Biochemist: The target is a bacterial CdiA-CT RNase A domain-containing protein from Enterobacterales.

Target sequence: MSSTFKNLNVAESVISRAIYYKRANIKSLLGGGNRGGRLTIVYPAGQEIGYGFSRGSTQRISMRSVRIVIELKEYNGKPYYILTAFPTP

Starting nanobody: QVQLQESGGGLEQAGDSLRLSCAASGLNFDVYSFGWFRQAPGKEREFVAYITGLGGDTYYTNSVKGRFTISRDNAKNTVYLQMNSLKPEDTAVYYCARLRLLSRGFREENYDYWGQGTQVTVSS

Backbone model:
Amino acid sequence: MSSTFKNLNVAESVISRAIYYKRANIKSLLGGGNRGGRLTIVYPAGQEIGYGFSRGSTQRISMRSVRIVIELKEYNGKPYYILTAFPTP
Amino acid sequence: QVQLQESGGGLEQAGDSLRLSCAASGLNFDVYSFGWFRQAPGKEREFVAYITGLGGDTYYTNSVKGRFTISRDNAKNTVYLQMNSLKPEDTAVYYCARLRLLSRGFREENYDYWGQGTQVTVSS
């Protein structure tokens, strides 16, 4: 399956909401010495944020959630960074 | 819509201290990194300091290290710049700005929202 956000503003808005939703988990993992670890967030946006297609299909699929993988890495002021983010059904 | 409003600027003497505040509106303050920039008359705006979201790590330009401290209060949606041991060369308009997600905070083009600035003047 491939997917894309409607636009960059929608992507940033929903990604920031997803990270905010899990902020306590992220802070706890950062403070617990879980360096080099990864956290996957699946966040229901409550609205269409993108669209995609199943492999081998031309049928457009409305995407209403975001999947984000962050890497918990404390190095040079990067306590975490987003490894990947894409819309999901 | 994000709005940033700086306050606390003024006229100081060399060696004095001053604390700037930046009140931020909008959602998800804790997630975002924020920076302070300054612009002296006739010069390009330059990076001063930034503080990361969630981890709270801080970074400074060399000329202010040991004298300036950036901090944040997530409960008040506010970022601070404590400026100690002020020098005349610190004279500038100081701007607060919010960093785009996934960006490093050293370059001004990586910031998507800016305050209107607050004037700091340091006399010898």
């Amino acid at each position: 399956m491939s997917s894309t956000f409607k636009n960059l503003n929608v992507a940033e808005s929903v990604i920031s909401r997803a990270i905010y939703y899990k902020r306590a988990n992220i802070k706890s993992l950062l403070g617990g010495g879980n360096r080099g670890g990864r956290l996957t967030i699946v966040y229901p946006a409550g609205q269409e944020i993108g669209y995609g297609f199943s492999r081998g299909s031309t049928q457009r699929i409305s995407m209403r959630s975001v999947r984000i993988v962050i890497e918990l890495k404390e190095y040079n002021g990067k306590p975490y960074y987003i490894l990947t983010a894409f819309p999901t059904p | 819509q994000v709005q940033l409003q700086e306050s606390g600027g003024g006229l100081e003497q060399a060696g004095d201290s001053l604390r700037l505040s930046c009140a931020a509106s909008g959602l998800n303050f804790d997630v975002y990194s924020f920076g302070w920039f300054r612009q002296a008359p006739g010069k390009e705006r330059e990076f001063v300091a930034y503080i990361t979201g969630l981890g709270g790590d801080t970074y400074y330009t060399n000329s202010v290290k040991g004298r300036f401290t950036i901090s944040r209060d997530n409960a008040k949606n506010t970022v601070y710049l404590q400026m100690n041991s002020l020098k005349p060369e610190d004279t500038a308009v100081y701007y607060c700005a919010r960093l785009r997600l996934l960006s490093r905070g050293f370059r001004e083009e990586n910031y998507d929202y800016w305050g209107q600035g607050t004037q700091v003047t340091v006399s010898s």

Structural biologist: All structures and binding outcomes here are predictions, with no measurements behind them.

Biochemist: The first round is Arg100→Lys in the nanobody's CDR3, numbering sequentially. With no reliable starting pose, Arg100 has no assignable partners. Does it help, hurt or neither?

Structural biologist: Neither, as predicted. Lysine keeps the charge and only grazes target Lys78. The start remains the baseline.

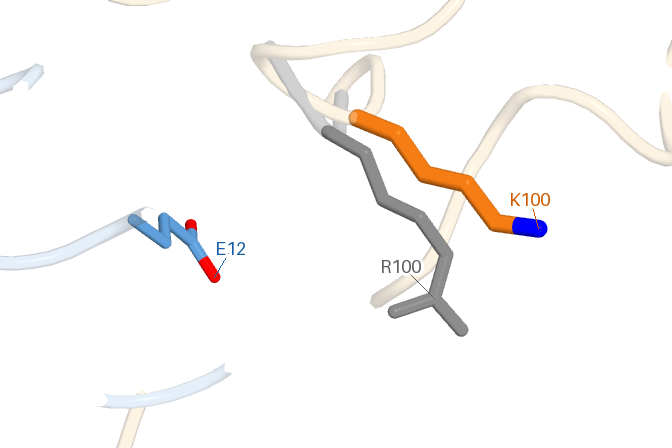
Arg100→Lys near target Glu12, with the old side chain gray, the new one orange and target residues blue. Dashes in these pictures mark polar contacts in a single prediction; a bond that most other predictions lack is treated as absent in the text.

Biochemist: Is Tyr59→Phe, at an equally unplaced CDR2 position, bad news for binding?

Structural biologist: Neither good nor bad, computationally. The ring rests against target Gly77, but the edit isn't kept.

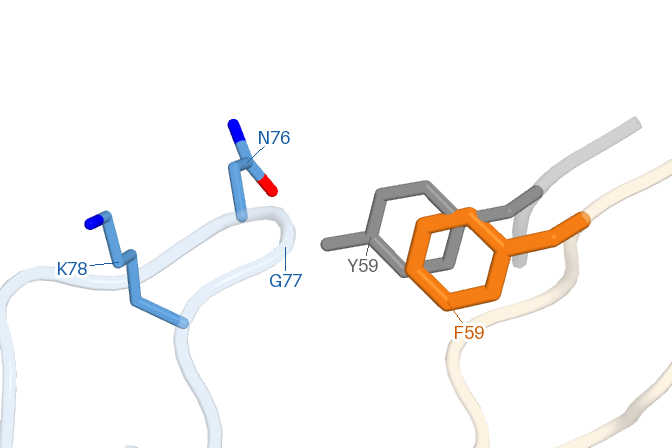
Tyr59→Phe with target Asn76, Gly77 and Lys78.

Biochemist: Should Tyr50→Ile, also in CDR2 and without known partners, go into affinity maturation?

Structural biologist: Yes, it boosts predicted binding and becomes the baseline. Ile50 makes no lasting target contact, so the contacts don't explain the gain.

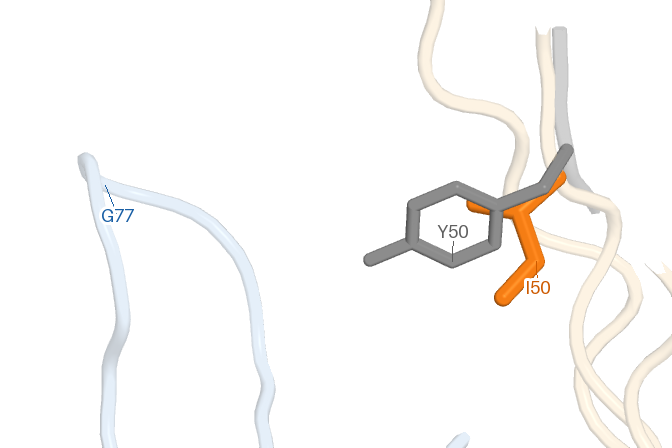
Tyr50→Ile with target Gly77.

Biochemist: Next come Asn28→Met and Asp30→Glu in CDR1, Thr52→Asn in CDR2, and Leu101→Val in CDR3. Asn28 hydrogen-bonds to target Ser16 and meets Tyr20, which Asp30 brushes. Thr52 has no stable partner. Leu101 lies against target Glu12, Ile15, Ser16 and Ile19, its backbone bonding to Glu12. How do they rate?

Structural biologist: They help in the model, and all are kept. Met28 covers target Ser16, Arg17 and Tyr20. Glu30, longer than aspartate, forms salt bridges with target Arg23 and Lys27. Asn52 bonds to the target's Gly77 backbone, and Val101 adds a backbone bond to target Lys78. No single edit can claim the credit.

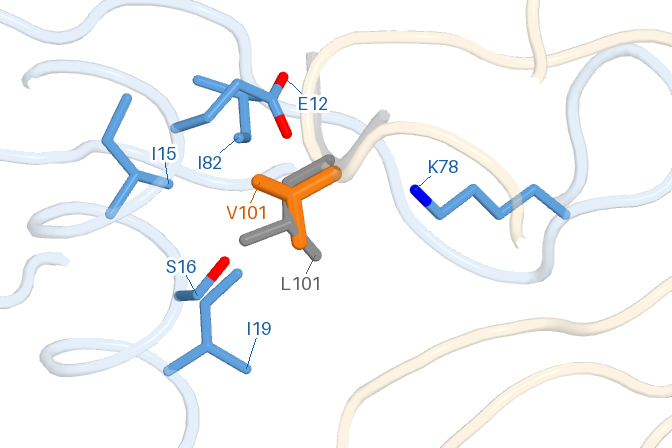
Leu101→Val with target Glu12, Ile15, Ser16, Ile19 and Lys78.

Biochemist: CDR3's Arg104 leans on target Tyr75 and Tyr81. Is Arg104→Glu bad news?

Structural biologist: Yes, predicted binding weakens, so arginine stays. Glutamate leaves both tyrosines and merely skims target Lys78. A long, positive side chain probably suits those aromatic rings better.

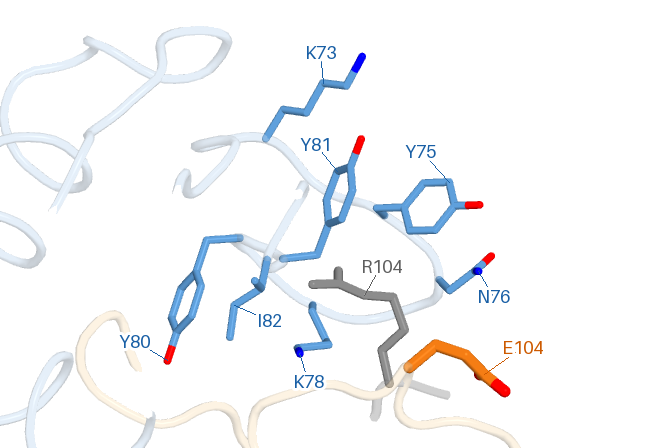
Arg104→Glu with target Tyr75, Lys78 and Tyr81.

Biochemist: CDR2's Leu54 sits against target Arg23, Ile26 and Lys27. Should Leu54→Ala go forward?

Structural biologist: No, it undermines modelled binding. Alanine touches only target Tyr80, and the binder's Glu30 loses its bridge to Lys27. A methyl group seems too small for this helix surface.

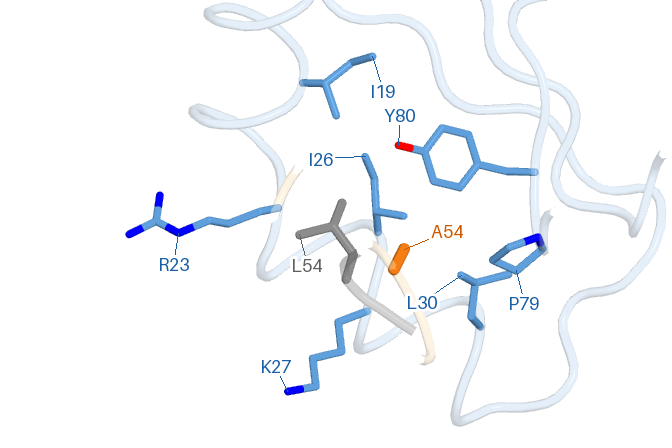
Leu54→Ala with target Arg23, Ile26, Lys27 and Tyr80.

Biochemist: Rate Met28→Arg, where methionine spans target Ser16, Arg17 and Tyr20.

Structural biologist: It hurts badly in the prediction, leaving no dependable pose. Repulsion from target Arg17 is a plausible cause. Met28 stays.

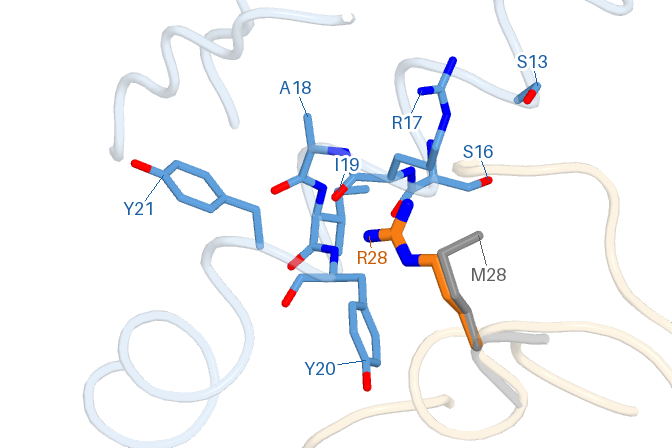
Met28→Arg laid onto the baseline pose, with target Ser16, Arg17 and Tyr20.

Biochemist: Now Met28→Asn, Asn52→Ser, Val101→Leu and Arg104→Ser. The old residues engage, respectively, the target's Ser16–Tyr20 stretch, Gly77–Pro79 loop, Glu12 region with Lys78, and paired tyrosines. Bad news?

Structural biologist: Yes, the set is predicted to bind less well and is dropped. Asn28 bonds to target Ser16 but leaves Arg17. On the target side, Gly77 also loses its bond from position 52, Glu12 its backbone bond from 101, and Tyr81 its contact with 104. New contacts elsewhere apparently don't compensate.

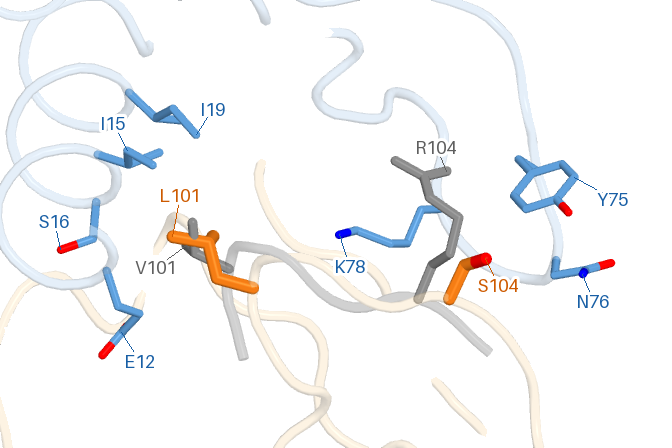
Val101→Leu and Arg104→Ser with target Glu12, Ile15, Tyr75 and Lys78.

Biochemist: Should Tyr32→Gly, Asn52→Val, Ser103→Arg and Phe106→Gly advance? Tyr32 bonds to target Ser16, Asn52 to Gly77, and Ser103's backbone to Lys78. Phe106 covers target Asn76 and Gly77.

Structural biologist: No, computed binding falls sharply and the pose becomes uncertain. Removing aromatic rings and Asn52's amide may strip away anchors, though the effects can't be separated.

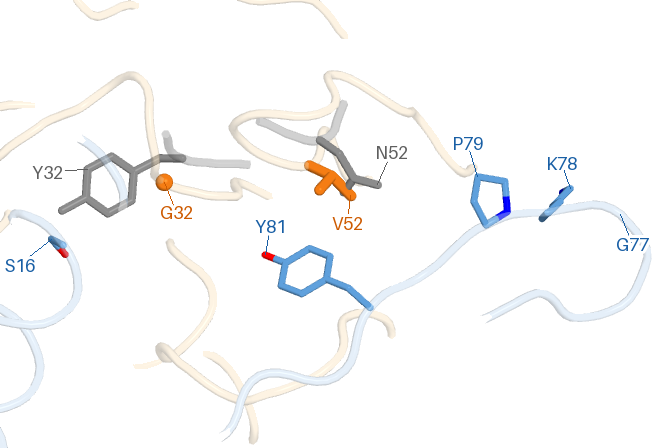
Asn52→Val and Tyr32→Gly with target Ser16, Gly77, Lys78 and Pro79.

Biochemist: How about Val31→Ile, Gly53→Leu, Leu54→Tyr and Gly55→Ala? Val31 meets target Ile19 and Tyr20, and Leu54 the Arg23–Lys27 stretch. Gly53 and Gly55 just reach target Tyr80 and Leu30, respectively.

Structural biologist: They do heavy damage to predicted binding, with no trustworthy pose, and are discarded. Every edit adds bulk, so crowding is possible, but no culprit is isolated.

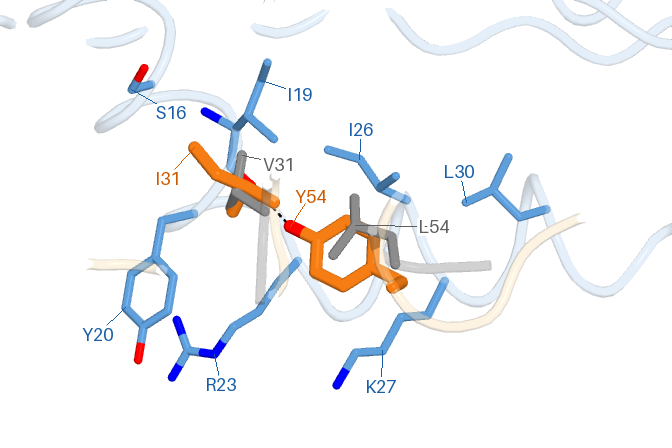
Leu54→Tyr and Val31→Ile with target Ile19, Tyr20, Arg23, Ile26 and Lys27.

Biochemist: Glu30 pairs with target Arg23 and Lys27. Is Glu30→Gln bad news?

Structural biologist: No, predicted binding is about level, and Glu30 stays. Glutamine hydrogen-bonds to target Lys27 and touches Tyr20, while the binder's Arg98 gains a salt bridge to Glu12. The charge at 30 appears dispensable.

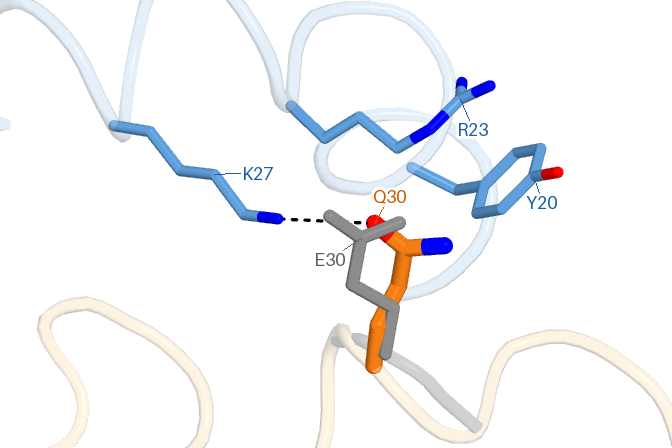
Glu30→Gln with target Tyr20, Arg23 and Lys27.

Biochemist: Should Glu30→Tyr, replacing those same salt bridges, go into maturation?

Structural biologist: No, expected binding drops steeply. Tyrosine lies against target Arg23 without bonding to Lys27, and the binder's Asn52 loses its bond to Gly77. The site seems to prefer a flexible polar side chain to a bulky ring.

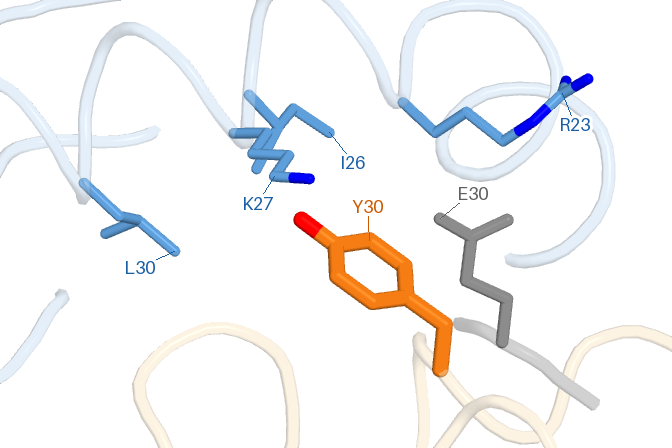
Glu30→Tyr with target Arg23, Ile26 and Lys27.

Biochemist: Rate Ser33→Thr, Ile50→Asn, Leu54→Trp and Val101→Leu. Ser33 grazes target Lys78, and Ile50 has no regular partner. Leu54 meets target Arg23, Ile26 and Lys27, while Val101's backbone links Glu12 and Lys78.

Structural biologist: They hurt greatly in the model, which finds no convincing pose, so the baseline stands. Tryptophan may be too large, or losing the helpful Ile50 may matter; this round can't tell.

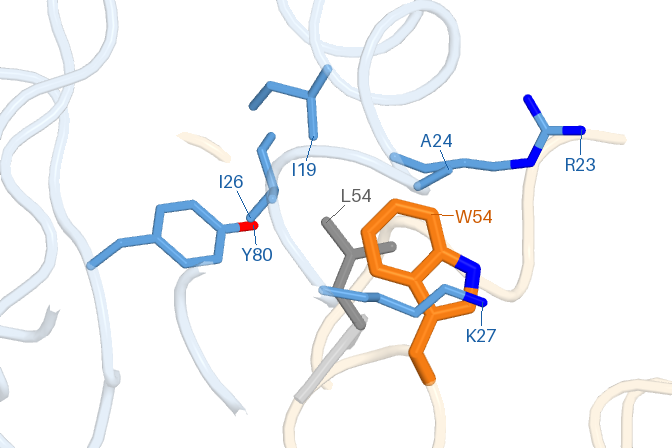
Leu54→Trp laid onto the baseline pose, with target Arg23, Ile26, Lys27 and Tyr80.

Biochemist: CDR1's Val31 nestles against target Ile19 and Tyr20. Is Val31→Tyr bad news?

Structural biologist: Yes, predicted binding declines, so valine stays. Tyrosine adds hydrogen bonds to target Ser16 and Tyr80, but the binder's Tyr32 loses its bond to Ser16, and Val101 its bond to Glu12. The ring probably displaces its neighbours.

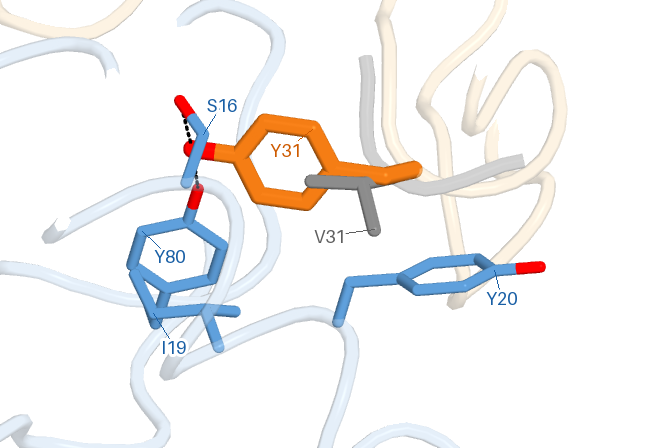
Val31→Tyr with target Ser16, Ile19, Tyr20 and Tyr80.

Biochemist: CDR2's Gly55 makes only glancing contact with target Leu30. Should Gly55→Ile go forward?

Structural biologist: Yes, it greatly strengthens predicted binding and becomes the baseline. Isoleucine settles against target Leu30 and Pro79, and the binder's Tyr59 gains a bond to the Gly77 backbone. It likely fills a hydrophobic gap between helix and loop.

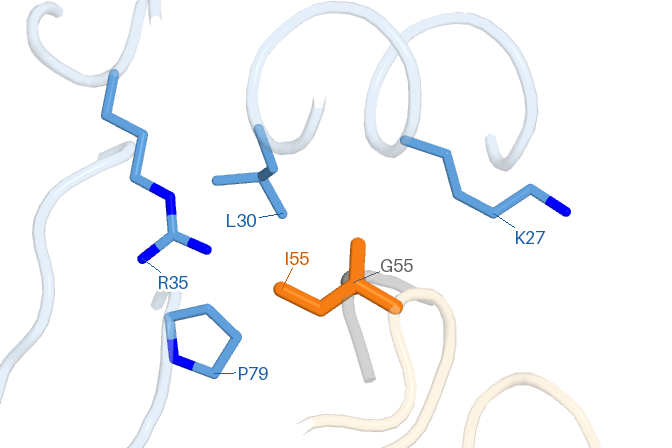
Gly55→Ile with target Leu30 and Pro79.

Biochemist: Arg104 now lies against target Tyr75 and Tyr81, bonding to Ile82's backbone and, through its own backbone, to Asn76. How does Arg104→Asp rate?

Structural biologist: It hurts predicted binding severely and is dropped. Aspartate touches only target Asn76, and the binder's Tyr32, Tyr59 and Ser103 lose hydrogen bonds. As with glutamate, a shorter, acidic side chain seems unable to replace arginine.

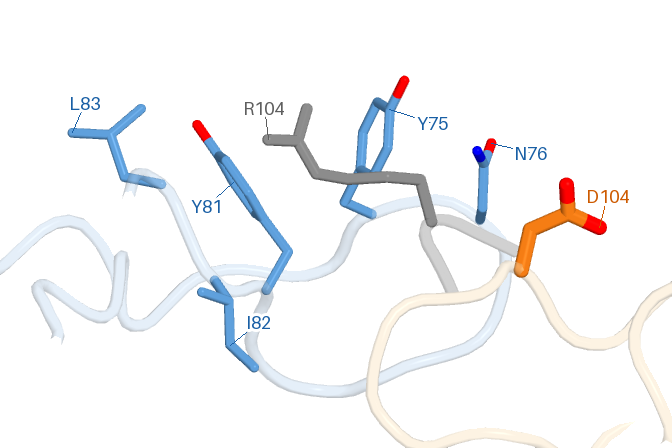
Arg104→Asp with target Tyr75, Asn76, Tyr81 and Ile82.

Biochemist: Are Leu54→Met, Ile55→His, Val101→Tyr and Arg104→Glu bad news? Leu54 now meets target Ile26, Lys27 and Tyr80, and Ile55 meets Leu30 and Pro79. Val101 links target Glu12 and Lys78, and Arg104 lies against the tyrosines.

Structural biologist: Yes, modelled binding is far weaker, with no credible pose, so none is kept. Arg104→Glu is unfavorable alone, but the others' shares are unknown.

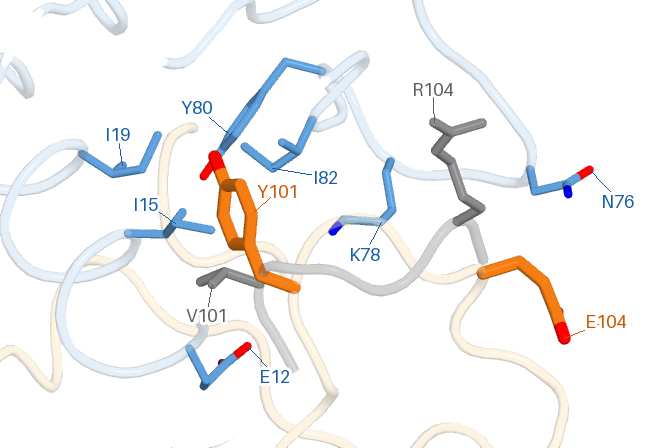
Val101→Tyr and Arg104→Glu laid onto the baseline pose, with target Glu12, Asn76, Lys78 and Ile82.

Biochemist: Which design is best overall?

Structural biologist: The one carrying Asn28→Met, Asp30→Glu, Tyr50→Ile, Thr52→Asn, Gly55→Ile and Leu101→Val. It is predicted to bind far better than the start, with a confidently modelled interface.

Final sequence: QVQLQESGGGLEQAGDSLRLSCAASGLMFEVYSFGWFRQAPGKEREFVAIINGLIGDTYYTNSVKGRFTISRDNAKNTVYLQMNSLKPEDTAVYYCARLRVLSRGFREENYDYWGQGTQVTVSS

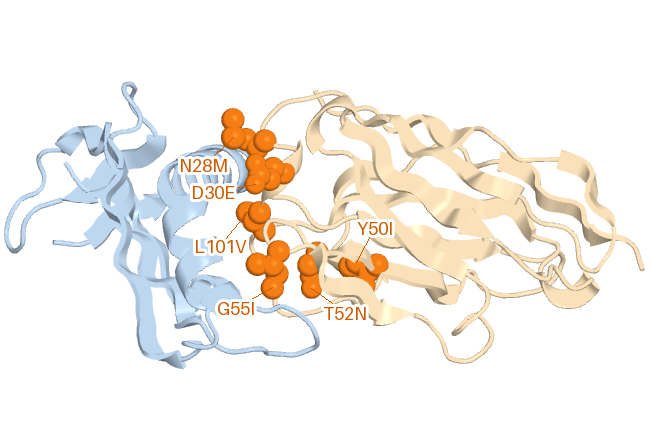
The final complex, with the target pale blue, the binder pale orange and side chains that differ from the start as orange spheres.

Biochemist: What does this target want from a binder?

Structural biologist: The predictions favor gripping both its helical surface, from Glu12 to Leu30, and its Glu74–Ile82 loop and strand. On the binder, they favor moderately sized hydrophobic residues: Met28 and Val31 by target Tyr20, Leu54 by Ile26, and especially Ile55 between Leu30 and Pro79. Ile50 helps for reasons the contacts don't reveal.

Position 30 takes glutamate or glutamine facing target Lys27, and 104 favors arginine against Tyr75 and Tyr81. The binder's Tyr32, Asn52 and Tyr59 supply hydrogen bonds, as does the backbone at 101–103, though their individual worth is less certain.

The predictions argue against arginine at 28, tyrosine at 30 or 31, alanine at 54, acids at 104, and new contacts that cost neighbouring residues their hydrogen bonds.